# Fitting a minibinder to a DUF952 protein

The surface covered by this binder is a patchwork of loops, short strands and a small helical stretch, where exposed nonpolar side chains sit among polar ones. It belongs to a DUF952 domain-containing protein from Anaerolinea.

Target sequence: MILFHILTASDWERARVEGTYRPESLNHEGFIHFSMRDQLLRVANTLFQGKRDLVVIEVESALLQAPLHLEPPLEGGRELFPHLYGALNLDAVRAVGRLSPEGDGAFVRFPDLHPISTHG

Starting binder sequence: MPMTAEELLEELEFARRLLVIAIRHFLYALDYNAREGVREGEARRALEEGAENVRRAFRRFLEAVRRILREAAEAIRRYLRSNQ

The predicted pose of the binder on its target:
């Protein structure tokens, strides 16, 4: 299945240089937060409203090396989100694109994603 | 309006699931911090947050059990009154 993750452009560039993506959520929560396509903009508006230096990465779950679970958040709600329990292997990333808010800070348009090379 | 048996069981199962998930969060975070050499202050904070999340999930689970026992006690009282 296709998953999405919001991160800063600088964190993405750091991940590319290091060859893996290891966000702070791994030490605090034990997993990386992902979204299904229909969850992405809600997450953006809930957690990232007004942020301008964001990208979204598109990930193929079948290529993930760490365990993936669909789980509700501990703080409430019954909606299930994909949680990756380990570092993100970058060869699972299929596309990336900028996520930009509107002038009022809201995210209303799904980002245009561009395929990335699996080598080099 | 009292909860139905199915509603009580659904709440219990959800609370049980959250407890398992909180434990998963805790164990994976603990393992990650140990393997990656995370700074002591950050590691301690993550451990304390994870343990508190497990405790909170456990209290929620216990409350779901208590609700079932409360409903059972009330049903028994109603039965006994109607058979006086």
């Amino acid at each position: 299945m296709i998953l999405f993750h919001i991160l800063t452009a600088s964190d993405w560039e750091r991940a590319r240089v290091e060859g893996t993506y290891r966000p702070e959520s791994l030490n605090h929560e034990g997993f990386i937060h992902f979204s299904m396509r229909d969850q992405l903009l809600r997450v953006a508006n809930t957690l990232f409203q007004g942020k301008r230096d964001l990208v979204v990465i598109e990930v193929e779950s079948a290529l993930l090396q760490a365990p993936l679970h669909l789980e509700p958040p501990l703080e409430g709600g019954r909606e299930l989100f994909p949680h990756l329990y380990g570092a993100l292997n970058l060869d699972a990333v299929r596309a990336v694109g900028r996520l930009s808010p509107e002038g009022d800070g809201a995210f209303v348009r799904f980002p245009d994603l561009h395929p990335i090379s699996t080598h080099g | 309006m009292p909860m139905t048996a199915e509603e009580l069981l659904e709440e219990l199962e959800f609370a049980r699931r959250l407890l398992v998930i909180a434990i998963r969060h805790f164990l994976y975070a603990l393992d990650y911090n140990a393997r990656e050499g995370v700074r002591e202050g950050e590691a301690r904070r993550a451990l304390e947050e994870g343990a508190e999340n497990v405790r909170r999930a456990f209290r929620r689970f216990l409350e779901a059990v208590r609700r079932i026992l409360r409903e059972a006690a009330e049903a028994i009282r109603r039965y006994l009154r109607s058979n006086q």

The 84-residue binder lays its first helix across this surface, from target R78 past P72, L74 and Y85 to N27, while its second helix touches the edge. All structures and binding outcomes here are computational estimates, and none has been measured. Each candidate edits the running best, initially the starting binder, and is compared with it.

## Candidate 1: E11->D + N33->L + V38->K

Together, these edits are predicted to bind far worse, and no reliable complex emerges. Shortening E11 may strain its salt bridge to target R78, while leucine cannot replace N33's hydrogen bond to the target N27 backbone. K38 also adds charge to a nearby binder loop, so the cause is unresolved.

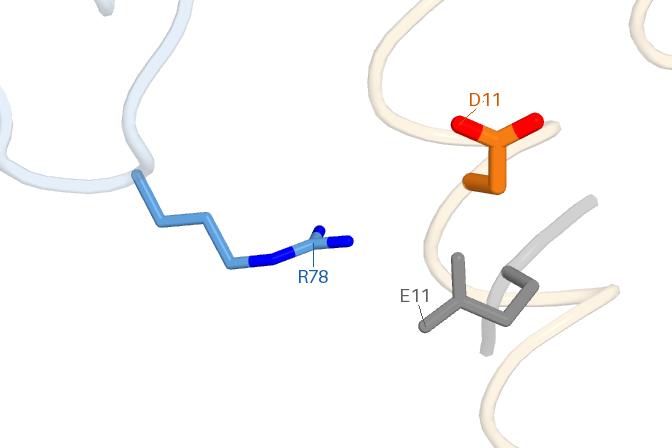
E11->D beside target R78, with the old side chain gray, the new one orange and target residues blue. Dashes in these pictures mark polar contacts in a single prediction; only those that persist from model to model count as bonds in the text.

## Candidate 2: I21->R

With I21->R, predicted affinity is much lower. The isoleucine rests against target E71, P72 and L74. Arginine might seem a partner for the glutamate, but its placement is too uncertain to interpret. A long, charged side chain probably fits this partly nonpolar spot poorly.

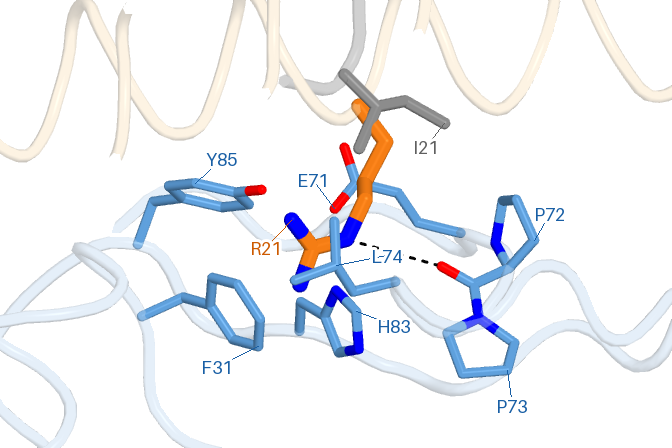
I21->R near target E71, P72, L74 and Y85.

## Candidate 3: I21->S

Serine at the same position leaves predicted affinity about level. It gives up packing against target P72 and L74 but hydrogen-bonds to E71, plausibly an even trade. The starting binder remains the running best.

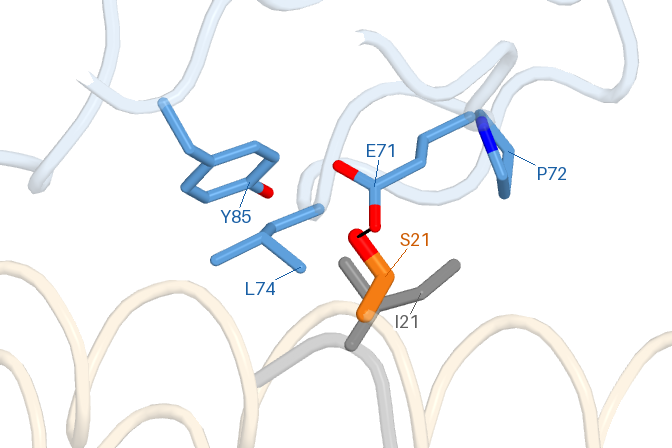
I21->S with target E71, P72, L74 and Y85.

## Candidate 4: I21->T + H25->D + V38->T

The modelled interaction gets far weaker with this trio, and the binder finds no dependable position. H25 ordinarily lies against target F31, L74 and Y85, hydrogen-bonding to the tyrosine. Burying aspartate's charge there could be costly, although neither threonine edit can be ruled out.

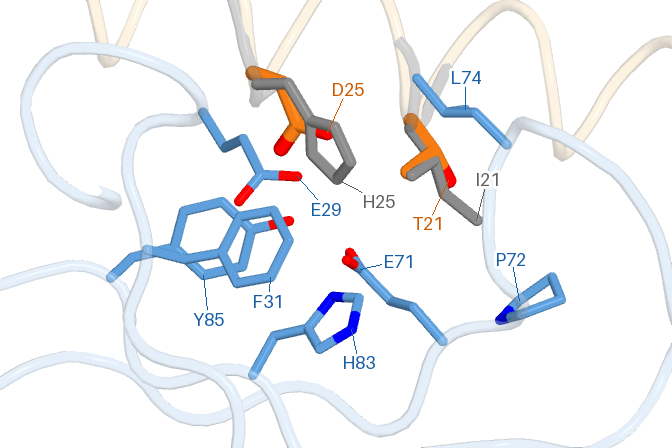
H25->D and I21->T laid onto the earlier design's pose, near target F31, E71, L74 and Y85.

## Candidate 5: A34->R

A34->R makes little difference to predicted binding. Neither side chain at this first-helix position keeps in contact with the target, so the added charge apparently has nothing to engage. The edit is not kept.

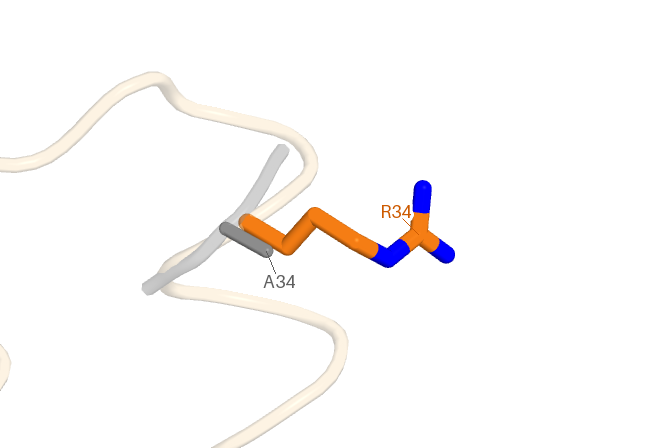
A34->R, with no target residue close enough to draw.

## Candidate 6: L18->F

This edit is expected to hurt. Leucine touches target P72, and phenylalanine reaches L74 as well. However, binder E11 loses its salt bridge, F14 leaves target P72, and R17 loses its hydrogen bond to the target L70 backbone. The ring seems to gain contact at its neighbours' expense.

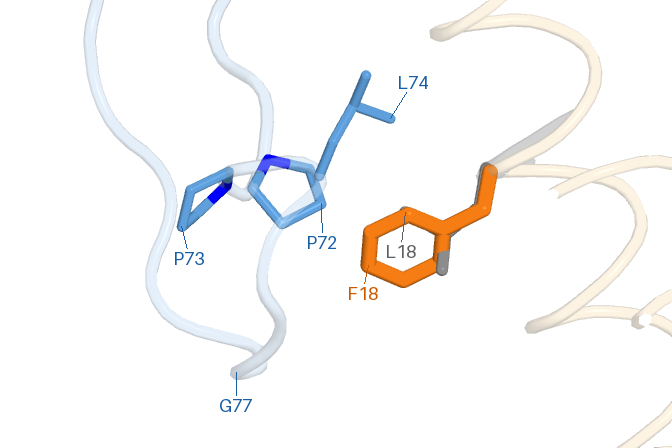
L18->F beside target P72, P73, L74 and G77.

## Candidate 7: N33->V + E49->D + N53->G

Predicted affinity falls sharply for this combination, leaving the docking uncertain. Valine removes N33's hydrogen-bonding amide. In the second helix, glycine removes N53's packing against target L74 and may loosen the fold, while E49 only grazes target H28 to begin with. Their effects cannot be separated.

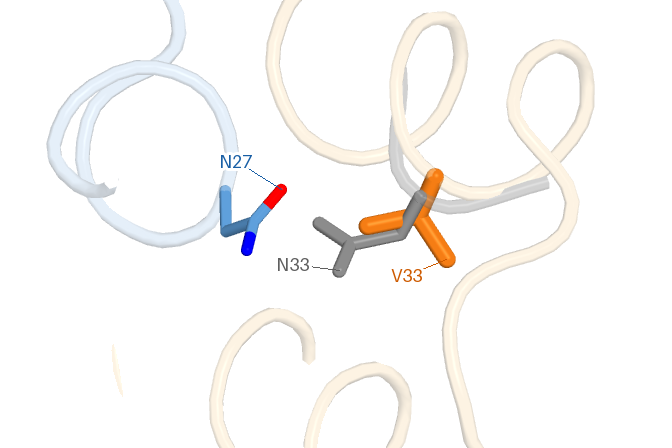
N33->V beside target N27.

## Candidate 8: L69->P

The modelled interaction is essentially unchanged by L69->P. This second-helix position has no lasting target contact before or after. Proline usually disrupts helices, so the result is no assurance about folding, and the edit is left behind.

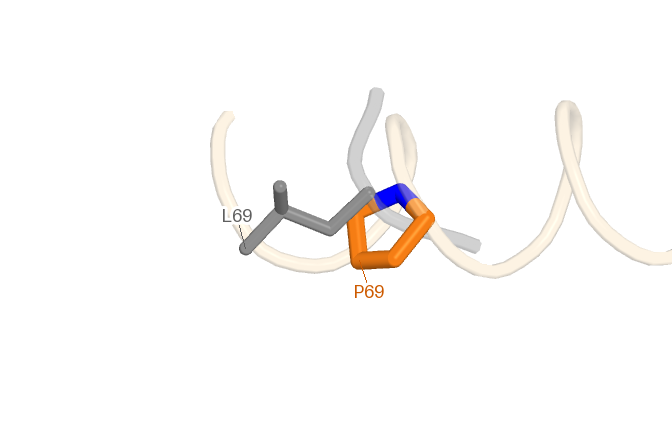
L69->P, with no target residue within drawing range.

## Candidate 9: N33->D

On its own, N33->D is predicted to bind much worse, with no convincing arrangement of the two proteins. Aspartate preserves asparagine's shape but is charged and cannot donate a hydrogen bond. The target N27 backbone probably needs that donor, which the earlier leucine and valine also lack.

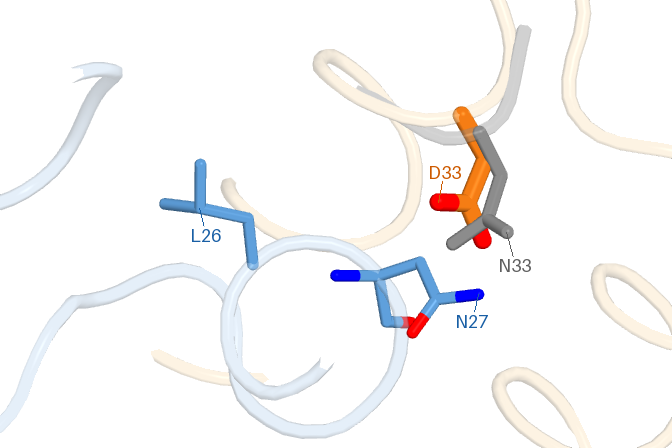
N33->D beside target L26 and N27.

## Candidate 10: L18->W + A22->F + E36->W

These three aromatic edits lower predicted affinity. W18 spreads over target P72, P73 and L74, but F22 loses alanine's contact with L74, and W36 finds no steady partner. The binder shifts, pulling I21 and H25 off target L74 and breaking H25's hydrogen bond to target Y85. The combined bulk may prevent close seating.

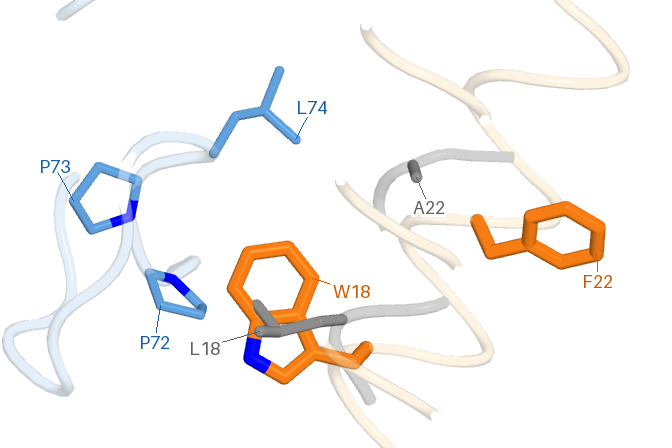
L18->W and A22->F near target P72, P73 and L74.

## Candidate 11: Y28->M + A29->N + E42->H

This set is expected to hurt badly, and it yields no trustworthy binding geometry. Methionine removes the ring that Y28 lays against target G30 and Y85. A29 skims target residues L26 through G30, where asparagine may lack room. With E42 also changed near target N27, no single cause is established.

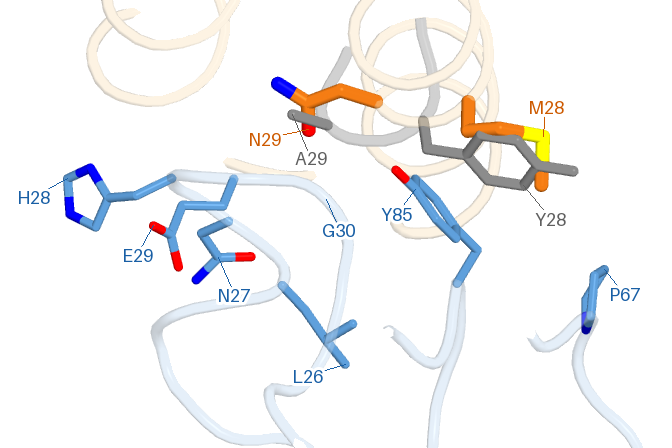
A29->N and Y28->M near target L26 through G30, P67 and Y85.

## Candidate 12: H25->Q

With H25->Q, the modelled interaction gets stronger. Glutamine keeps histidine's packing against target F31, L74 and Y85 and its hydrogen bond to Y85. A flexible, neutral amide may settle more comfortably here, but the unchanged contacts do not explain the gain. Although binder R60 now approaches the like-charged target R78, this becomes the running best.

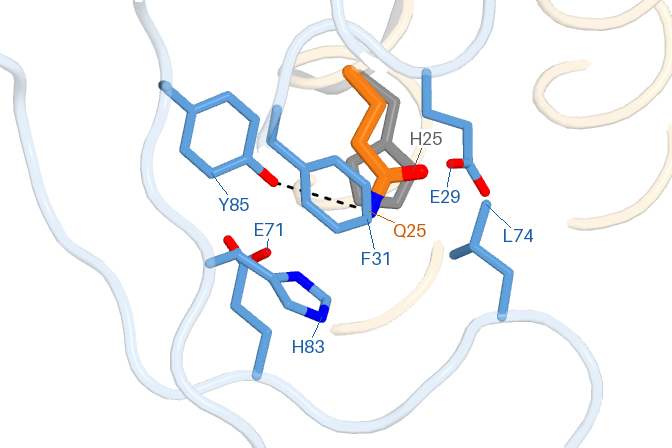
H25->Q among target E29, F31, L74 and Y85.

## Candidate 13: F14->Y + R16->L + D31->H

Predicted binding holds roughly steady with these edits. Y14 stays against target R78 and trades packing on P72 for contact with G77, including a backbone hydrogen bond. Binder positions 16 and 31 remain out of contact. The extra bond brings no evident net benefit, and the set is not adopted.

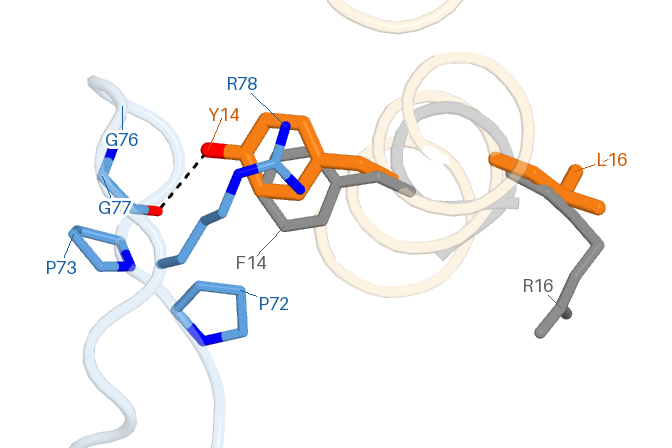
F14->Y and R16->L, with target P72, G77 and R78.

## Candidate 14: R17->Q + L18->M + N53->E

This combination is predicted to bind about as well as the running best. Q17 loses arginine's hydrogen bond to the target L70 backbone. Flexible M18 settles against target P72 and L74, perhaps compensating, while E53 preserves contact with L74. None is carried forward.

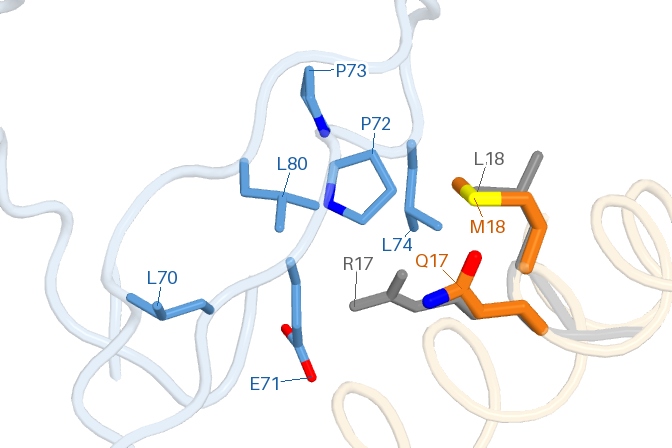
L18->M and R17->Q near target L70, P72 and L74.

## Candidate 15: R17->M

For R17->M alone, predicted affinity is far lower, and the complex is poorly defined. Methionine cannot make arginine's hydrogen bond to target L70, but the previous candidate tolerates losing it. Either polarity matters at this position or that candidate's other edits mask the cost.

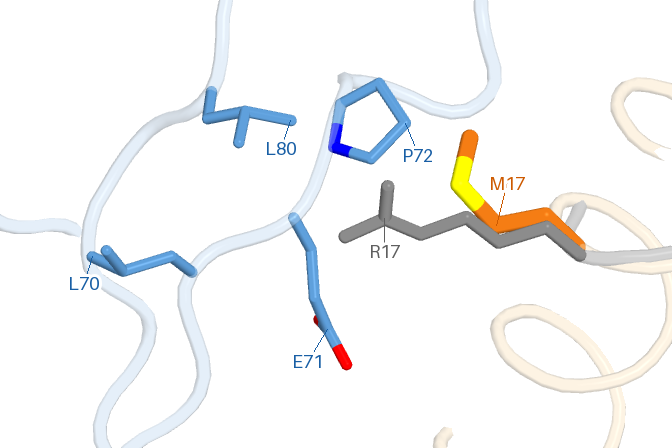
R17->M laid onto the earlier design's pose, near target L70, E71, P72 and L80.

## Candidate 16: F14->Y + I21->S + E42->V

Combined, these edits are expected to help. Y14 hydrogen-bonds to the target G77 backbone while retaining P72 and R78, and S21 hydrogen-bonds to target E71. V42 gives up a hydrogen bond to target N27 but removes a negative charge near target E24. Binder R17 leaves target L70 to pack against P72 and L80, and binder R24 gains a hydrogen bond to target H69.

Y14 and S21 have each appeared without a net gain, so the improvement could reflect cooperation, relieved repulsion or the presence of Q25. All three edits enter the running best.

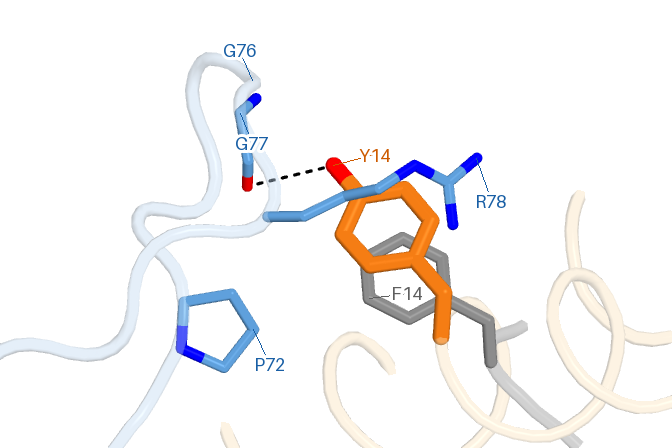
F14->Y with target P72, G76, G77 and R78.

## Candidate 17: L18->Y + Y28->F + A46->F

The modelled interaction gets weaker with this group. F28 preserves packing against target G30, P67 and Y85, and F46 reaches target N27 and H28. Y18 leaves target L74 and takes over the G77 backbone hydrogen bond from binder Y14, which also loses target P72. Competition between the tyrosines is plausible, though no edit is isolated.

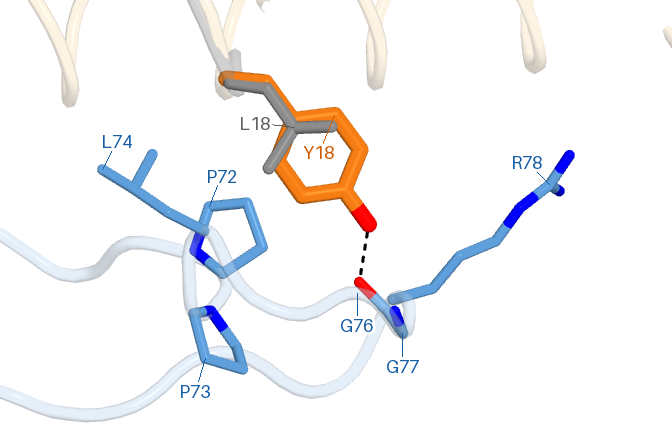
L18->Y near target P72, L74, G76 and G77.

## What the target wants from a binder

Candidate 16 is the best overall, combining H25->Q with F14->Y + I21->S + E42->V. It is predicted to bind far better than the starting design, with a confidently modelled interface.

Final binder sequence: MPMTAEELLEELEYARRLLVSAIRQFLYALDYNAREGVREGVARRALEEGAENVRRAFRRFLEAVRRILREAAEAIRRYLRSNQ

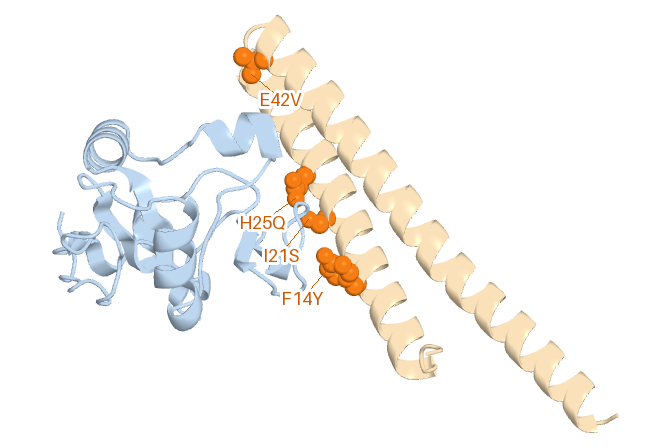
The final complex, with the target pale blue, the binder pale orange and side chains that differ from the start shown as orange spheres.

The predictions favor an interface carried by the binder's first helix. At one end, E11 pairs with target R78, an aromatic residue at 14 covers target P72, and R17 lies against target P72 and L80. Moderate bulk at 18 and a small alanine at 22 accommodate target L74, which binder N53 also touches.

In the middle, serine or isoleucine suits position 21, R24 forms a salt bridge with target E71, and neutral Q25 fits against target F31, L74 and Y85. At the far end, the binder's Y28 ring covers target G30 and Y85, Y32 meets target L26 and N27, and N33 offers its amide to target N27.

The clearest edits to avoid are methionine at 17, arginine at 21 and aspartate at 33. Every candidate with an aromatic residue at 18 is also predicted to bind worse, suggesting that added contact there costs more than it gains when it displaces neighbouring side chains.